Target, Roadblock/LAMTOR2 domain-containing protein: MDTILNELSKVEGVRGVAIVSTDGLIVEANLPQDLDPDAVAGMCATSFRNSVTTAKVLGSGKVKHVLIETEMDFIIFSSIGNGFLAVVSSRKVNLGFLRIKIDKAVKEIKEKMLEE

Starting antibody Fv (VH and VL, each numbered sequentially): VH: EVQLVESGGGLVQPGGSLRLSCAASGFTFSSYFMHWVRQAPGKGLEWVAVIRPSLGSIAYADSVKGRFTISADTSKNTAYLQMNSLRAEDTAVYYCARAKTPLFALLKYWGQGTLVTVSS VL: DIQMTQSPSSLSASVGDRVTITCRASQDIDIFLAWYQQKPGKAPKLLIYSADKLASGVPSRFSGSGSGTDFTLTISSLQPEDFATYYCQQHYSYKTTFGQGTKVEIK

The predicted pose of the binder on its target:
């Protein structure tokens, strides 16, 4: 898990990454010191669950990714099934490249969920 | 091999306190979610609490929130359950369990259990 | 919290019978449902995880199915060692919860 998050953190523009349960418990984190991990996890989980509800109401199927575009950052939640990968990056990131790296990380995380 | 050994159970009066211990070996203790699950005599399984020792991530069942405290000492590879304000309905065998993987609440490895009896 | 409801509470069966136990979740838990076997005086043993995946060392007569809210454990041909209590458990949430149990007894 640390290796997967470390590689994703190396992508230019990425400020922080975390794996969070749907309940808001941090599973792994690589966050800068200016981000409070507990606050990030709790609020991100609430936002992710609301997005799941929105998709359900609209009949749109399972949430794969959520993108929050802010003045300073892109905030991306990517489902891993019973949790999500959270990525915070600057807006100057190559978003196409970041999405490819996120998809790879999600695949690797899901594979780790089956290993001992 | 993965081993989990609970201890600290016994007889206690209502309103009393006990601390249970779960000594762990055979794996990287700090890397896994550790759970307490209890079973009242003749009843089913009830999840109690979870901790990730490396991160301090903690959650409790509503039935014990505010009365029980889960903790871990990574230097001793031991998880703890501090039980305060005990009630008769807390009488149960208490198991500690480790998740199958770091990410899932799949309880593959279980201890033998320790009995807590709350009675006048 | 996610509530898990098992059916039936108990059943009587003979060696060789096909046994089916169901479990319903109070919300969509995708495939994140496990089944455990527990014999008297023993800790539970993981049988099935992720709805249909057999845990290591579990006989192939055990199978699981389902997704969303409705799940089934099947024992294709009941053996003498299968008389036990069975629990479903959602592992969708780290605040995991169990069904109330199904006792399988000899007829």
């Amino acid at each position: 898990m640390d290796t997967i998050l470390n590689e994703l953190s190396k992508v230019e523009g990425v400020r922080g990454v975390a794996i969070v349960s749907t309940d808001g418990l941090i599973v792994e984190a690589n966050l800068p010191q200016d981000l409070d991990p507990d606050a990030v996890a709790g609020m991100c989980a609430t936002s992710f669950r609301n997005s799941v509800t929105t998709a359900k109401v609209l009949g749109s199927g399972k949430v794969k990714h959520v993108l929050i575009e802010t003045e300073m950052d892109f905030i991306i939640f990517s489902s891993i099934g019973n949790g999500f990968l959270a990525v915070v990056s600057s807006r100057k990131v190559n978003l196409g490249f970041l999405r490819i790296k996120i998809d790879k990380a999600v695949k690797e995380i899901k594979e780790k969920m089956l290993e001992e | 091999e993965v081993q989990l050994v609970e201890s600290g159970g016994g007889l206690v009066q209502p309103g009393g306190s006990l601390r249970l211990s779960c000594a762990a070996s055979g794996f990287t203790f700090s890397s896994y979610f550790m759970h307490w699950v209890r079973q009242a005599p003749g009843k089913g399984l009830e999840w109690v609490a979870v901790i990730r020792p490396s991160l301090g991530s903690i959650a409790y069942a509503d039935s014990v929130k505010g009365r029980f405290t889960i903790s871990a000492d990574t230097s001793k590879n031991t998880a703890y359950l501090q039980m305060n304000s005990l009630r008769a309905e807390d009488t149960a065998v208490y198991y500690c369990a480790r998740a199958k993987t770091p990410l899932f609440a799949l309880l593959k490895y279980w201890g033998q259990g320790t009995l807590v009896t709350v009675s006048s | 919290d996610i509530q898990m409801t098992q059916s039936p509470s108990s059943l009587s069966a003979s060696v060789g019978d096909r046994v089916t136990i169901t479990c319903r979740a109070s919300q969509d838990i995708d495939i994140f449902l496990a089944w455990y076997q527990q014999k008297p005086g023993k800790a539970p043993k993981l049988l099935i995880y992720s709805a249909d995946k057999l845990a290591s060392g579990v006989p192939s007569r055990f199978s699981g199915s389902g997704s969303g809210t409705d799940f089934t454990l099947t024992i294709s041909s009941l053996q003498p060692e299968d008389f036990a209590t069975y629990y479903c458990q959602q592992h969708y949430s780290y605040k995991t919860t169990f069904g109330q149990g199904t006792k399988v007894e000899i007829k």

All structures and binding outcomes described here were computed rather than measured.

## Mutant 1

VH Phe33 to Ile and VH Ile58 to Glu, placed in the starting design (the initial reference), shifted predicted binding very unfavorably. VH Phe33 had rested against target Val27, while VH Ile58 had only grazed target Leu25. The mutant could not be placed reliably on the target, so its contacts offered no explanation.

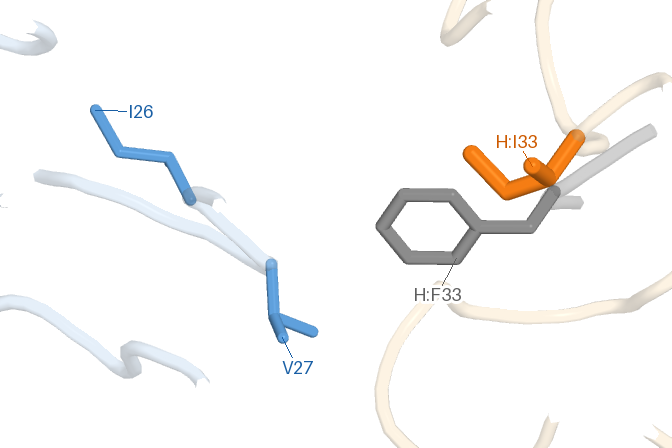
VH Phe33 to Ile, with the old side chain gray, the new one orange, and target Ile26 and Val27 blue. Each close-up shows one of several predicted models, with close polar atoms joined by dashes; only those that persist from model to model count as bonds in the text.

## Mutant 2

Under VL Phe32 to Asn and VL His91 to Arg, predicted affinity went down. VL Phe32 had covered target Gly81 and Asn82, whereas the smaller, polar Asn reached only Asn82. VL Arg91 kept the backbone hydrogen bond to target Asn82, and VL Ser56 gained hydrogen bonds to target Glu116. Lost aromatic packing or the added charge may have outweighed that gain.

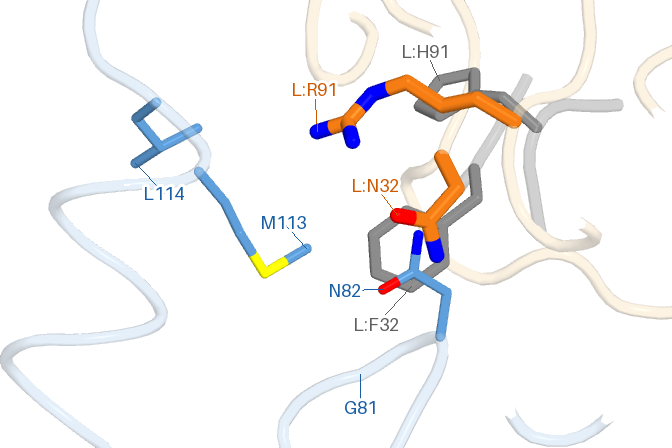
VL Phe32 to Asn and VL His91 to Arg, with target Gly81, Asn82, Met113 and Leu114.

## Mutant 3

The mutant carrying VH Leu103 to Phe and VL Tyr94 to Arg fell far short of the reference in modelled binding. VH Leu103 had packed against target Met1, Val27 and Met113, and VL Tyr94 against target Leu25. No dependable complex emerged, possibly because these hydrophobic surfaces tolerated the extra bulk or charge poorly.

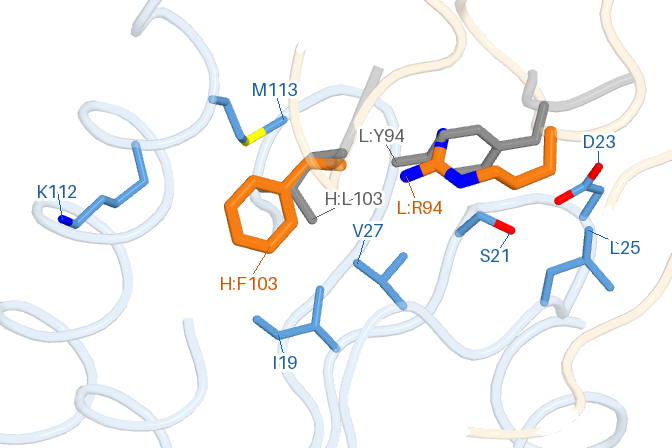
VH Leu103 to Phe and VL Tyr94 to Arg, with target Asp23, Leu25, Val27 and Met113.

## Mutant 4

VH Phe104 to Glu with VL His91 to Tyr gave a predicted gain in affinity. VH Phe104 had lain against target Asn82, whereas Glu only brushed target Met113. VL Tyr91 preserved the backbone hydrogen bond to target Asn82, and VH Leu103 traded target Val27 for Ile109. These contacts did not clearly explain the gain. Both swaps entered the reference.

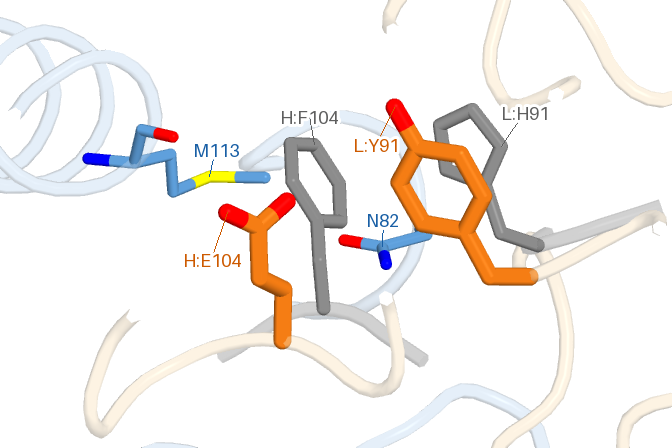
VH Phe104 to Glu and VL His91 to Tyr, with target Asn82 and Met113.

## Mutant 5

The mutant with VH Phe33 to Tyr and VH Arg52 to Gln was a weaker predicted binder than the reference. VH Tyr33 retained packing against target Leu25 and Val27 and added a hydrogen bond to the target Ile26 backbone. VH Arg52 had formed a salt bridge with target Glu28 and a hydrogen bond to the target Val27 backbone. The shorter, neutral Gln held neither, which probably accounted for the decline.

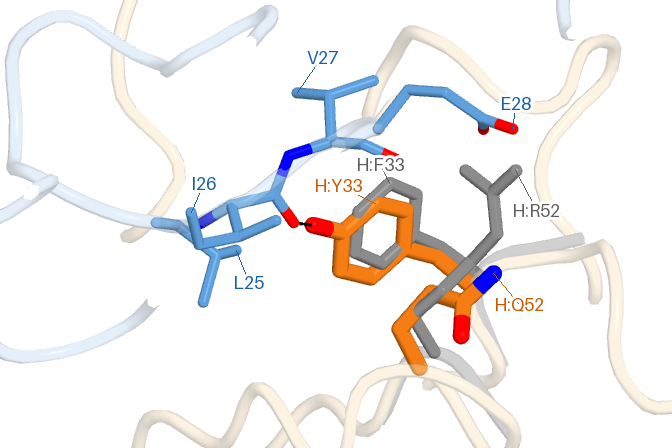
VH Phe33 to Tyr and VH Arg52 to Gln, with target Leu25 through Glu28.

## Mutant 6

For VH Glu104 to Met with VL Tyr92 to Asn, the computed binding outlook was negative. VH Met104 turned a marginal contact with target Met113 into packing, but VL Asn92 scarcely reached target Thr22 and Asn82, where Tyr had packed. Losing the ring may have cost more than Met supplied.

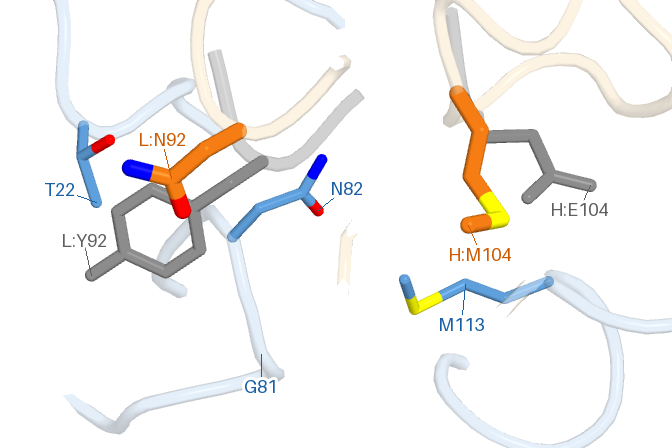
VL Tyr92 to Asn and VH Glu104 to Met, with target Thr22, Gly81, Asn82 and Met113.

## Mutant 7

VH Arg52 to Gly and VH Ser57 to Val, placed in the reference, shifted predicted binding sharply for the worse. No reliable binding arrangement was found. Gly removed the side chain that had bonded to target Val27 and Glu28. VH Ser57 had touched target Leu25 and hydrogen-bonded to the target Ile26 backbone, and Val lacked its hydroxyl. Either swap could have loosened the hold on this stretch.

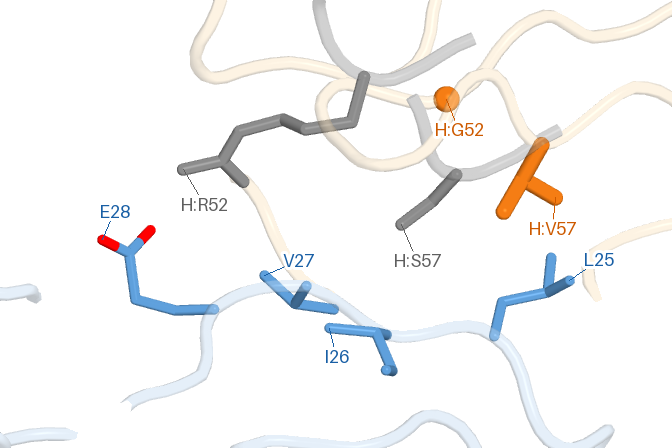
VH Ser57 to Val and VH Arg52 to Gly, with target Leu25 through Glu28.

## Mutant 8

Under VH Ser57 to Met and VL Tyr92 to Leu, expected affinity dropped steeply. The swaps removed a small hydrogen-bonding residue beside target Ile26 and a ring lying against target Thr22 and Asn82. The modelled complex was too uncertain to show which mattered more.

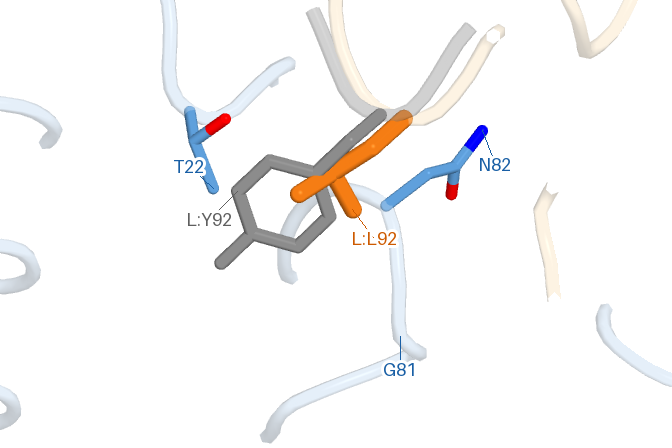
VL Tyr92 to Leu, with target Thr22, Gly81 and Asn82.

## Mutant 9

The mutant combining VH Phe33 to Leu and VH Lys100 to Arg greatly underperformed the reference in predicted binding. VH Leu33 made no stable contact where Phe had covered target Leu25 and Val27. VH Arg100 kept Lys's contacts with target Leu114 and Glu116, adding packing against Leu114 and a hydrogen bond to the target Met113 backbone. VH Glu104 also settled against target Met113. Given these additions, the missing ring seemed the likelier cause.

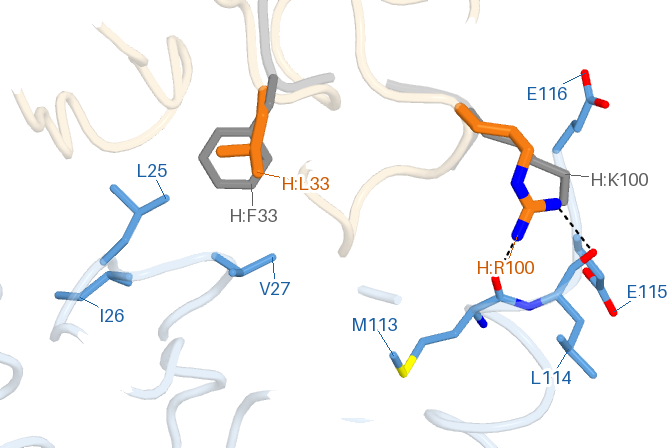
VH Lys100 to Arg and VH Phe33 to Leu, with target Leu25 through Val27 and Met113 through Glu116.

## Mutant 10

VH Thr101 to Val with VL Tyr49 to Phe produced a gain in computed affinity. VH Thr101 had skimmed target Lys112, Met113 and Glu115, whereas Val packed against target Met1. In the framework, VL Tyr49 had hardly reached target Glu116, whereas Phe lay against both Glu115 and Glu116.

The Fv also shifted. VH Pro102 met target Ile109 and Lys112, and VH Lys100 exchanged packing against target Glu116 for a salt bridge with Glu115. VH Leu103 left target Ile109, and VL Tyr92 left target Thr22. Each swap removed a hydroxyl, which may have eased burial, but neither was tested alone. Both were carried forward.

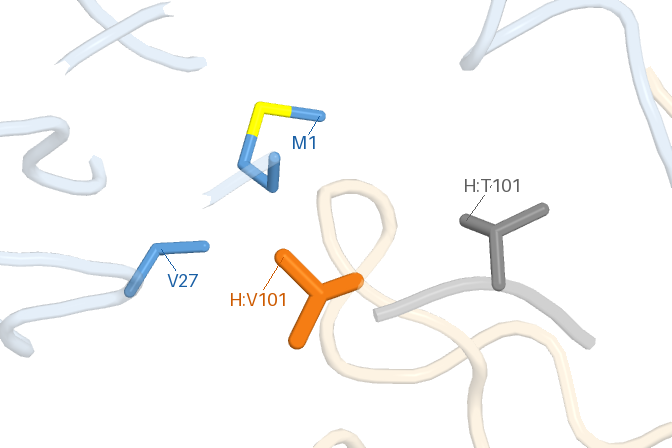
VH Thr101 to Val, with target Met1 and Val27 and the old binder overlaid on the new pose.

## Mutant 11

The mutant with VL Ser56 to Ala and VL Tyr92 to Phe was predicted to bind about as well as the reference. VL Ala56 lost the side-chain hydrogen bond to target Glu116 but kept the backbone one. VL Phe92 reproduced Tyr's packing and backbone hydrogen bond at target Asn82. Both hydroxyls appeared dispensable, and the reference stayed unchanged.

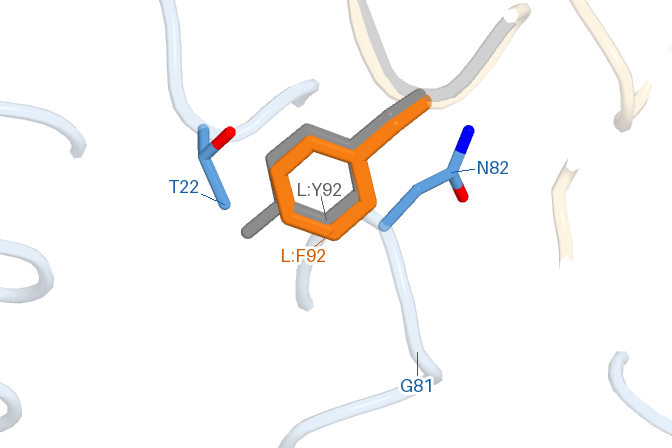
VL Tyr92 to Phe, with target Thr22, Gly81 and Asn82.

## Mutant 12

For VH Glu104 to Phe with VL Tyr92 to Leu, the predicted binding outlook was unfavorable. VH Phe104 packed against target Ser21, Val27 and Asn82, which Glu had only grazed. VH Leu55 gained contact with target Ile26, and the VH Pro102 backbone bonded to target Asn82. VL Leu92 still touched target Asn82 but lost its backbone hydrogen bond, suggesting that a ring helped position this loop.

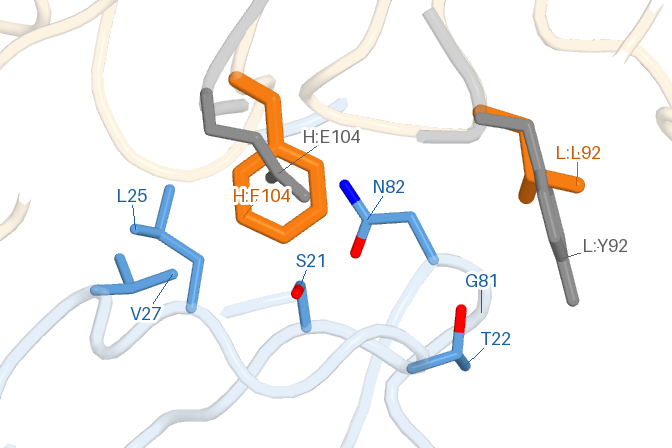
VH Glu104 to Phe and VL Tyr92 to Leu, with target Ser21, Thr22, Val27 and Asn82.

## Mutant 13

VH Lys100 to Glu and VL Tyr92 to Phe, introduced into the reference, shifted modelled binding unfavorably. VH Glu100 lost the salt bridge to target Glu115 and only brushed target Glu116. VL Phe92 kept its packing against target Asn82 but not the backbone bond, and VH Phe33 lost target Leu25. Since VL Phe92 was tolerated in mutant 11, a negative charge beside the target's acidic end was the more plausible cause.

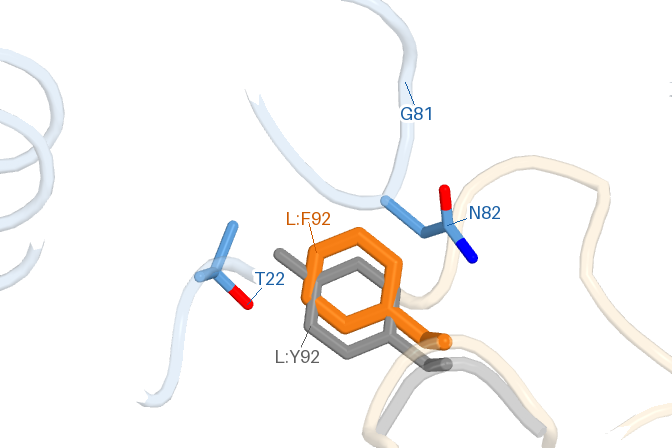
VL Tyr92 to Phe, with target Thr22, Gly81 and Asn82.

## Mutant 14

Under VH Lys108 to Asn and VL Phe49 to Tyr, predicted affinity fell sharply. VH Asn108 made a hydrogen bond to target Glu116 in place of Lys's packing and salt bridge. VL Tyr49 lost the steady contact that Phe had made with target Glu115 and Glu116. Together, the swaps probably weakened the grip on the end of the target chain.

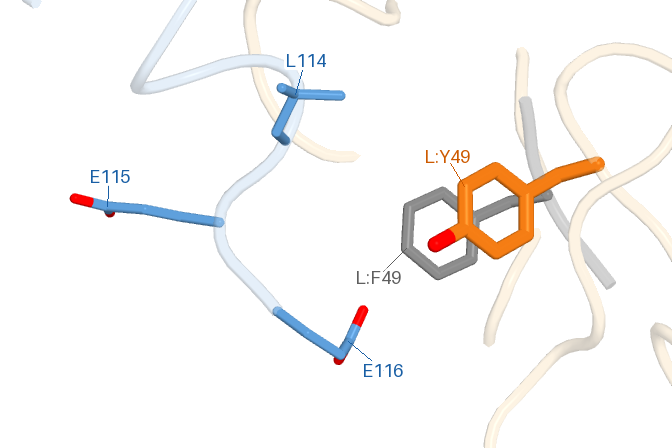
VL Phe49 to Tyr, with target Leu114, Glu115 and Glu116.

## Mutant 15

VH Glu104 to Phe with VH Lys108 to Asn yielded a predicted gain in affinity. VH Phe104 again replaced glancing contacts with packing against target Ser21, Val27 and Asn82. VH Asn108 gave up the salt bridge to target Glu116 but still packed there and bonded to its backbone. VL Tyr94 gained a backbone hydrogen bond to target Asp23, while VL Tyr92 lost its own to target Asn82.

Both swaps were kept. Their success together pointed to VL Leu92 and VL Tyr49 as the likely liabilities in mutants 12 and 14, although the lost backbone bond alone could no longer explain mutant 12.

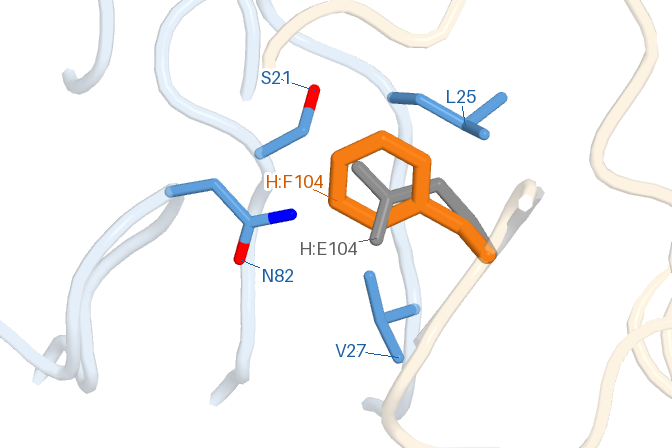
VH Glu104 to Phe, with target Ser21, Leu25, Val27 and Asn82.

## Final design

Mutant 15 was the best overall and was predicted to bind far better than the start. It carried VH Val101, VH Asn108, VL Phe49 and VL Tyr91, with VH 104 back at its original Phe.

Final sequence: VH: EVQLVESGGGLVQPGGSLRLSCAASGFTFSSYFMHWVRQAPGKGLEWVAVIRPSLGSIAYADSVKGRFTISADTSKNTAYLQMNSLRAEDTAVYYCARAKVPLFALLNYWGQGTLVTVSS VL: DIQMTQSPSSLSASVGDRVTITCRASQDIDIFLAWYQQKPGKAPKLLIFSADKLASGVPSRFSGSGSGTDFTLTISSLQPEDFATYYCQQYYSYKTTFGQGTKVEIK

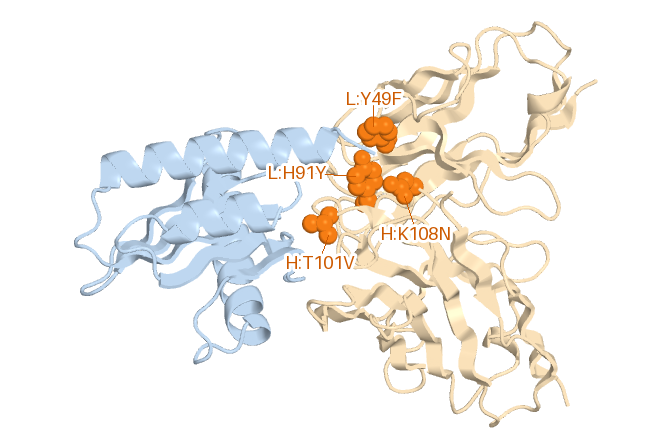
The final complex, with the target pale blue, the binder pale orange and side chains that differ from the start as orange spheres.

## What the predictions favored

Because swaps came in pairs, preferences at single positions remained inferences. Along target Leu25 through Glu28, the predictions favored an aromatic ring at VH 33, Arg at VH 52 for the salt bridge, and a small hydrogen-bonding Ser at VH 57. They also favored a nonpolar run of Val, Pro, Leu and Phe at VH 101–104, covering target Met1, Val27, Ile109 and Met113.

Aromatic residues suited VL 32 and VL 92 beside target Asn82, while VL Ser93 and Tyr94 held target Asp23. Near target Glu115 and Glu116, Phe was preferred at VL 49, and Asn could serve at VH 108.

The changes to avoid were removing the interface rings at VH 33 or VL 32, 92 and 94, shortening VH Arg52, making VH 57 larger and hydrophobic, and placing an acid at VH 100. Extra contacts elsewhere often failed to offset such changes in predicted binding.